# An antibody Fv against GreA, mutation by mutation

The starting design is an antibody Fv whose VH and VL domains sit around a loop and its flanking strands on GreA, a transcription elongation factor from the Terrabacteria group.

Target sequence: MVKQVVLTKEGLEKLENELEELKSVKRKEVAEKIKVALSFGDLSENSEYDEAKNEQAIIEARIADIEVLLKNVRVLDESELSSENVHIGSKVELRVVNPETGSSRVVNYRMVGSNEADPVNGCISDESAVGKAILDHGIGDKVTVEVPAGVMEYEILAISK

Starting design: VH: QVQLQETGGGLVQPGASMKLSCKASGFTFTSSAIYWVRQRPGQGLEWVAWINRDGSKADYNDKVKGRATITRDTSSNTAYLQMSSLTSEDTAVYYCARFYNIIDYWGQGTTVTVSS VL: DIVLTQTPLTLPVSPGQRATISCRASQSLTYEGLKYLQWYQQKPGQPPKLLVYWVSNLHSGVPARFSGSGSGTDFTLTIHPVEPEDFATYFCQQDLQSPITFGGGTKLEIK

All structures and binding outcomes here are computed predictions, with no measurements behind them. Numbering runs sequentially along each chain rather than following an antibody scheme.

VH K57, W50 and Y35 hydrogen-bond to the backbone of target P99, E100 and T101, respectively, while VL S98 and I100 rest against the same loop. VH F99 and N101 cover target G102 to S104. In CDR-L1, VL L34 lies on target V96, R105 and V107, and VL Y31 meets a hydrophobic patch formed by target V130, V147 and P148. Each design is compared with its parent, the best design so far.

## The target's P99–R105 stretch

VL S98A: essentially no change in predicted binding. Serine rests against target E100, whereas alanine only grazes E100 and T101. Elsewhere, VH K57 loses its bond to target P99, and VL L34 loses contact with target V96. The serine hydroxyl seems dispensable, but the parent stays.

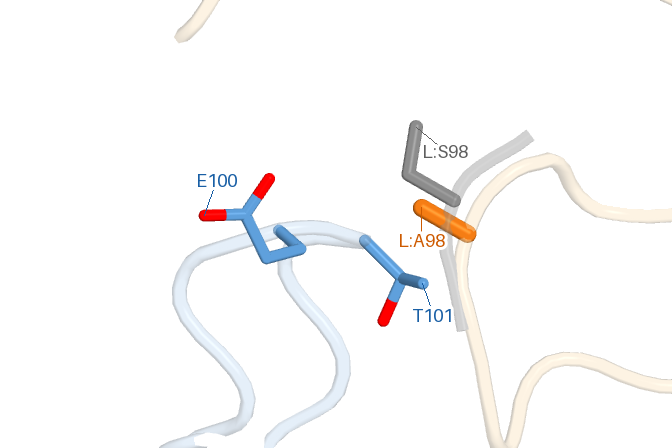
VL S98A beside target E100 and T101, with the old side chain gray, the new one orange and target residues blue. Each close-up shows one of several predicted models, with close polar atoms joined by dashes; some don't hold up in repeat predictions, and the text doesn't count them.

The model suggests that VL K35W loosens binding. The lysine bonds to target R105 through its own backbone, which tryptophan could in principle also do, so the bulky ring or lost charge may be responsible. The variant has no reliable pose to settle the matter.

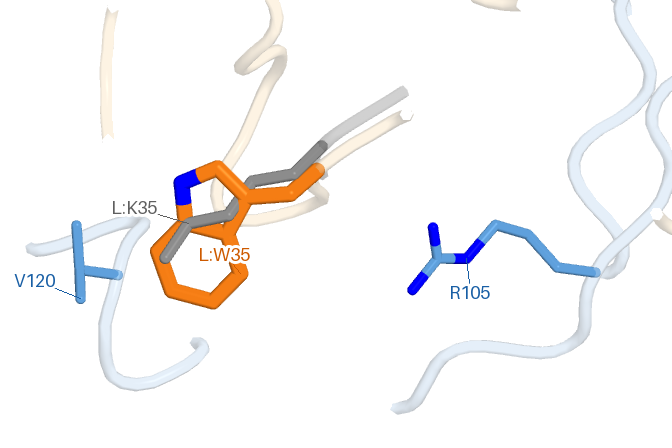
VL K35W with target R105 and V120.

For VH Y35D, predicted affinity is lower than the parent's. Tyrosine reaches the backbone of target T101 with a hydrogen bond. The variant's placement is uncertain, but aspartate is probably too short to span that gap.

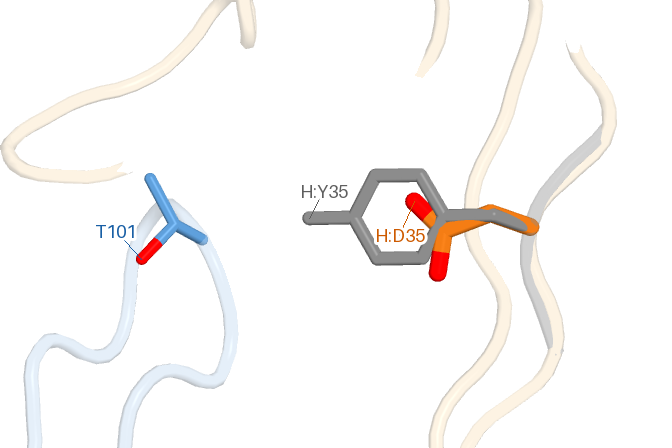
VH Y35D near target T101, with the variant laid onto the parent's pose.

## CDR-H3, CDR-L1 and their neighbors

VH N101S with VL G33S: a far worse predicted binder. In the parent, VH N101 lies against target S104 and VL G33 just brushes target P119. Shortening the asparagine could cost packing, and replacing glycine could restrict CDR-L1, but no dependable complex emerges and neither mutation is isolated.

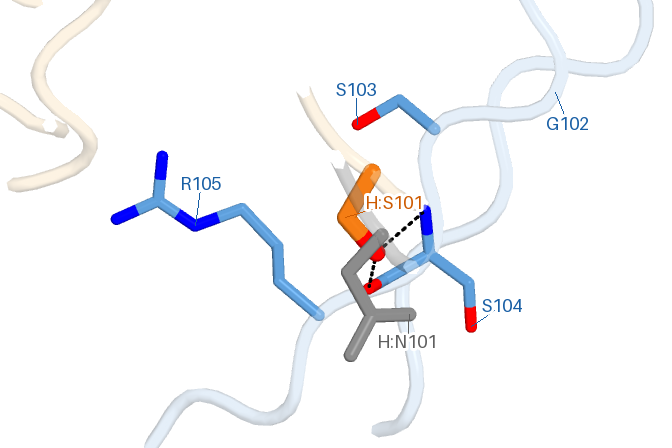
VH N101S alongside target G102, S103, S104 and R105.

Modeling suggests that VH N101L with VL Y31F greatly loosens binding. The first removes a polar amide beside target S104; the second keeps the ring that meets target V130, V147 and P148 but drops its hydroxyl. Either polar group may matter, though the new contacts cannot be assigned with confidence.

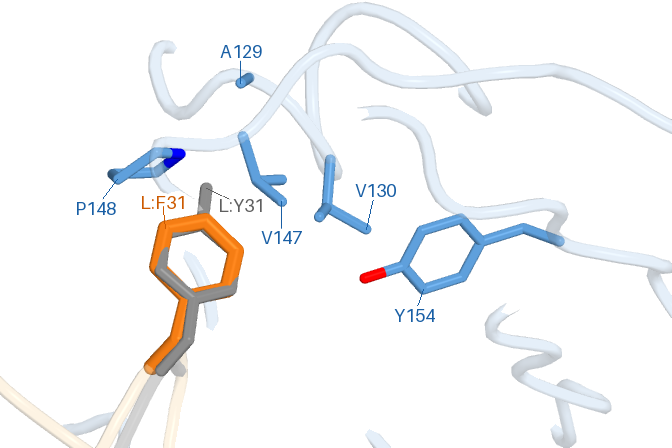
VL Y31F among target V130, V147, P148 and Y154.

With VL G33R and VL L34K, expected affinity is far lower, and the Fv finds no convincing placement. Two positive charges arrive near target R105, and the leucine covering target V96 and V107 is gone. Repulsion and lost hydrophobic packing are both plausible causes.

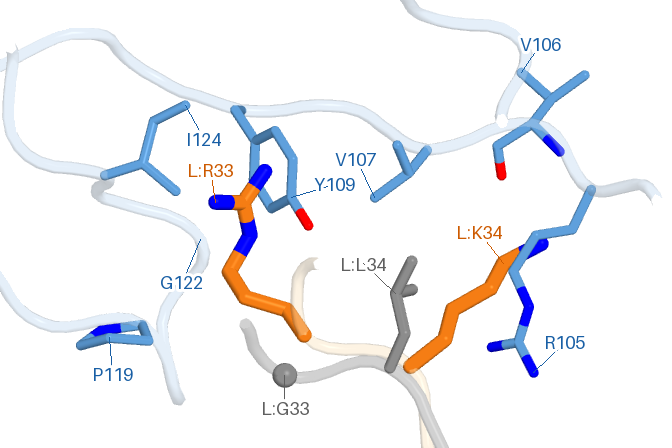
VL G33R and L34K laid onto the parent's pose, near target R105, V107, Y109 and P119.

VH F99L with VL Q97S: a better predicted binder. Leucine keeps phenylalanine's contact with target G102 but gives up S103. Serine, like the glutamine before it, only skims target N98, T101 and A149. Smaller side chains may fit more easily, but the contacts do not explain the gain. Both mutations are carried into the new parent.

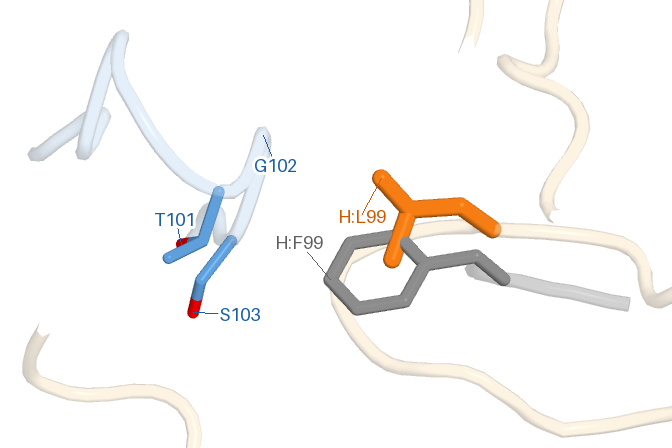
VH F99L beside target T101, G102 and S103.

## The VH hydrogen bonds and the VL contacts beside them

The prediction is that VH W50R with VL Y31W sharply weakens binding. VH W50 bonds to the backbone of target E100 and spreads over E100 to G102, a surface that flexible arginine is unlikely to cover as well. At VL 31, tryptophan may crowd target V147 and P148. Without a trustworthy pose, both remain guesses.

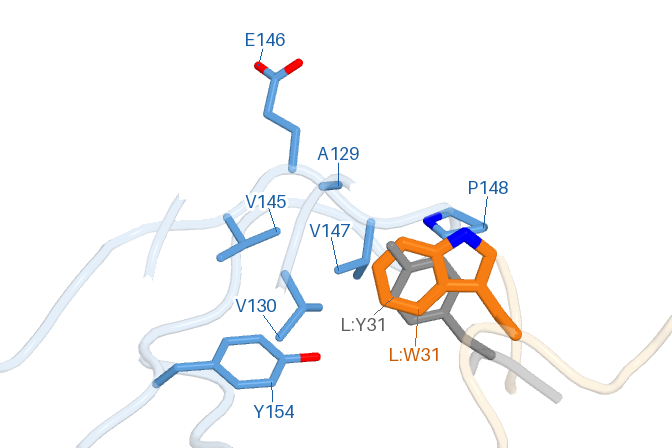
VL Y31W with target V130, V145, V147, P148 and Y154.

For VH K57R with VL L34G, computed affinity is far lower. Arginine loses lysine's bond to target P99 and only grazes P99 and E153, while glycine gives up leucine's packing on target R105 and V107. The Fv shifts, bringing VH R53 near the like-charged target R95 and breaking the bond from VL E32 to target Y109. New contacts with target A149 and P119 apparently do not compensate.

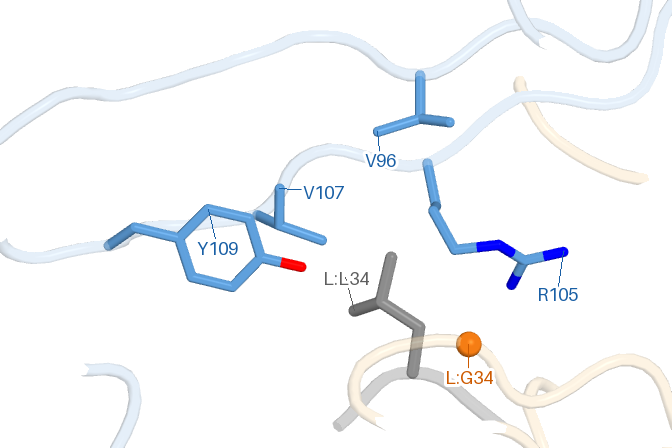
VL L34G over target V96, R105, V107 and Y109.

VH Y35F with VL L96T: a much weaker binder in the model. Phenylalanine lacks the hydroxyl that bonds to target T101 and makes no lasting contact. Threonine trades leucine's backbone bond to target N98 and packing on A149 for a backbone-to-backbone bond with A149. The result fits a role for the tyrosine hydroxyl, although either mutation could contribute.

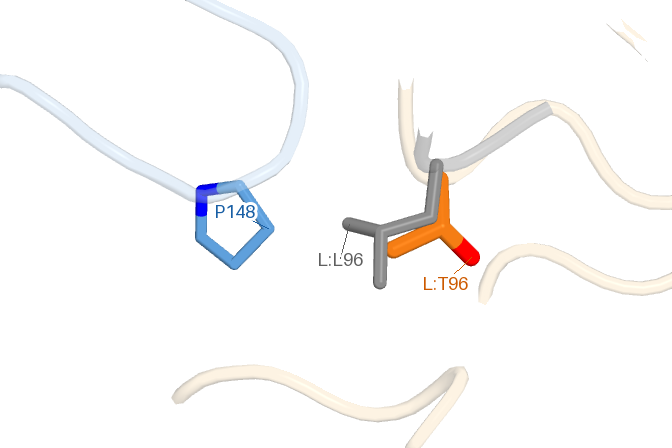
VL L96T near target P148, with the parent laid onto the new pose.

The modeled complex suggests that VH Y35Q with VH W50I loosens binding. Glutamine has no consistent contact with the target, and isoleucine only brushes target T101. The bonds to the backbone of target E100 and T101 both disappear, suggesting that this loop suits large aromatics carrying a hydrogen-bond donor.

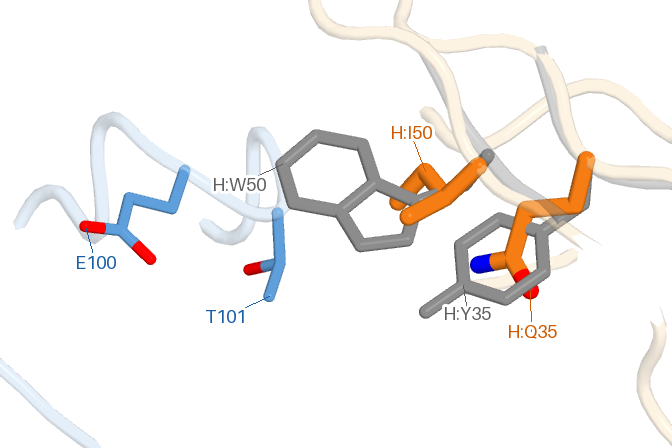
VH Y35Q and W50I by target E100 and T101, with the parent laid onto the new pose.

## The strand surface under VL L34

With VL L34Y, predicted affinity falls far below the parent's. Leucine lies on target R105 and V107, where a longer, rigid ring may not fit. The variant cannot be placed reliably, so crowding is only an inference.

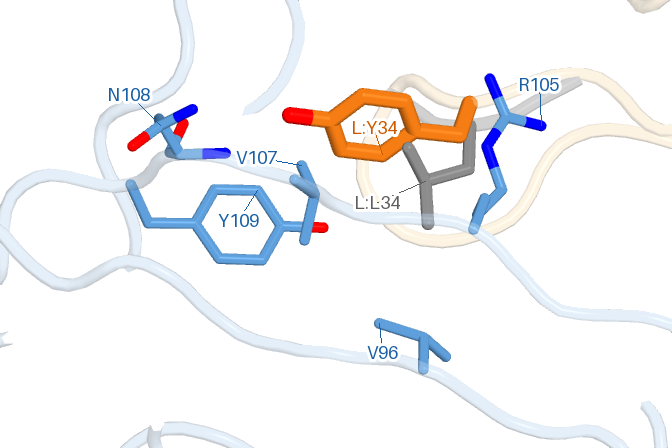
VL L34Y laid onto the parent's pose, with target V96, R105, V107 and Y109.

VL L34D: a worse predicted binder. Aspartate stays against target R105, forms a salt bridge with it and hydrogen-bonds to target Y109. However, the pose shifts, packing on target V107 goes, and VL K35 loses its backbone bond to R105. Attractive new polar contacts can apparently be worth less than the arrangement they displace.

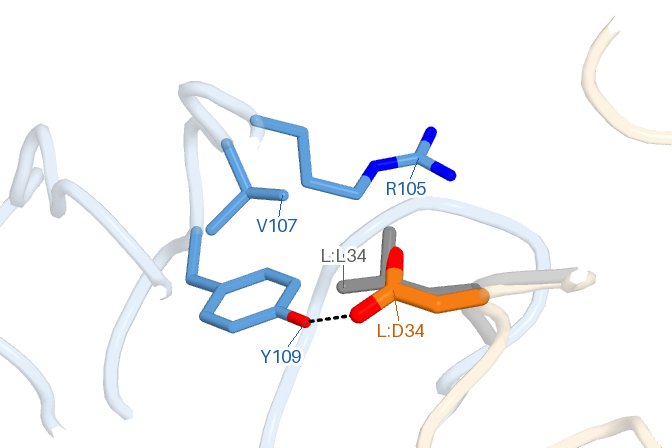
VL L34D with target R105, V107 and Y109, the parent laid onto the new pose.

## CDR-L3 and the surrounding loops

The modeled complex suggests that VL I100V tightens binding. Both side chains rest on target T101, so the contacts offer no clear explanation. Valine is one carbon smaller and may let the target loop settle more comfortably. This design becomes the parent.

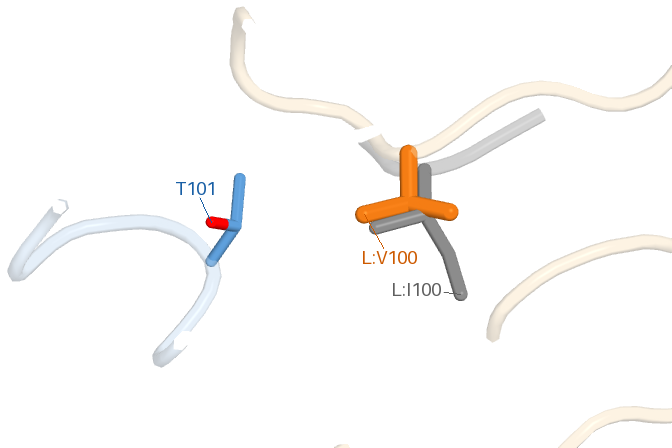
VL I100V against target T101.

For VL Y31F with VL S98D, expected affinity is far lower, with no dependable pose. Aspartate puts a negative charge where serine touches target E100, which invites repulsion. VL Y31F again removes the hydroxyl beside the hydrophobic patch, but because it comes with another mutation both times, its share is unknown.

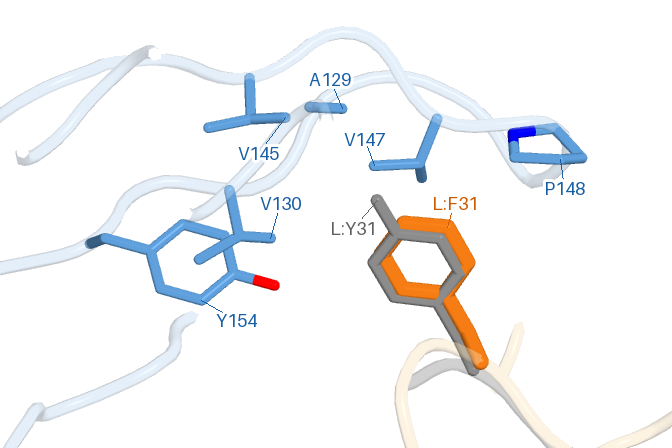
VL Y31F near target V130, V145, V147, P148 and Y154.

VH A58T with VL S97Q: about the same predicted binding. Neither residue at VH 58 engages the target, and the restored glutamine skims the same target residues as serine, plus P148. This hints that the earlier gain owes more to VH F99L than to VL Q97S, though the comparison is not clean. The parent is retained.

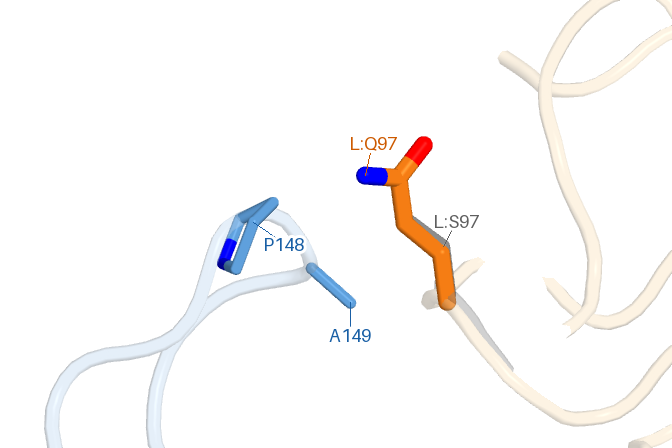
VL S97Q by target P148 and A149, with the parent laid onto the new pose.

Modeling suggests that VH R53P with VL S98A tightens binding. Neither arginine nor proline at VH 53 holds a target contact, and alanine rests on target E100 as serine does. Elsewhere, VL Y36 gains packing on target R105 and VL S97 on target A149, while VL D95 loses its backbone bond to target T101. Proline may stiffen CDR-H2 or remove an unhelpful charge. VL S98A alone is neutral in the starting design, but the background now differs, so the credit stays with the pair. Both are kept.

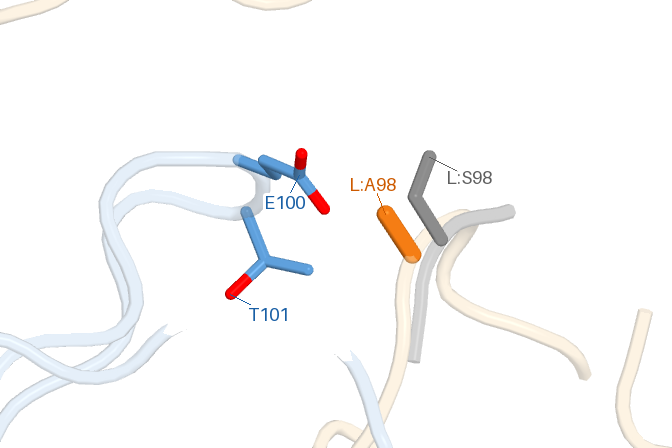
VL S98A beside target E100 and T101, with the parent laid onto the new pose.

## The whole interface

This last design is the best overall. It carries VH R53P and F99L with VL Q97S, S98A and I100V, has a confidently modeled interface, and is predicted to bind far better than the start.

Final design: VH: QVQLQETGGGLVQPGASMKLSCKASGFTFTSSAIYWVRQRPGQGLEWVAWINPDGSKADYNDKVKGRATITRDTSSNTAYLQMSSLTSEDTAVYYCARLYNIIDYWGQGTTVTVSS VL: DIVLTQTPLTLPVSPGQRATISCRASQSLTYEGLKYLQWYQQKPGQPPKLLVYWVSNLHSGVPARFSGSGSGTDFTLTIHPVEPEDFATYFCQQDLSAPVTFGGGTKLEIK

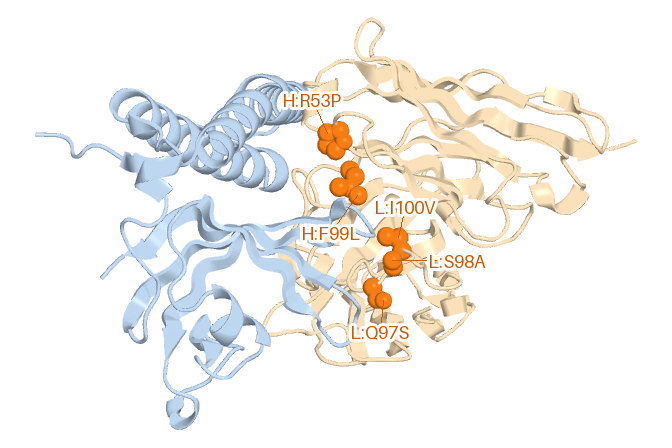
The final complex, with GreA pale blue, the Fv pale orange and side chains that differ from the start as orange spheres.

The predictions favor a binder that holds the backbone of target P99 to T101 with long hydrogen-bond donors: VH Y35, W50 and K57. Along the strands and hydrophobic patch, they favor a medium-sized aliphatic leucine at VL 34, lysine at VL 35 and tyrosine at VL 31. VH N101 adds polar contacts with target S104. The evidence for VH W50, K57 and N101 and for VL Y31 comes only from paired mutations. The final model also links VH R98 to target E21, VH Y105 to target E29, and VL S60 to target K33 and E55, though no mutation tests these contacts.

Around the target loop, the predictions favor modest trimming that keeps hydrophobic contact: valine at VL 100 and, less certainly, leucine at VH 99, with a small neutral residue at VL 98. They disfavor shortening or removing the VH donors, placing charge, an aromatic ring or glycine at VL 34, and probably setting an acidic side chain against target E100.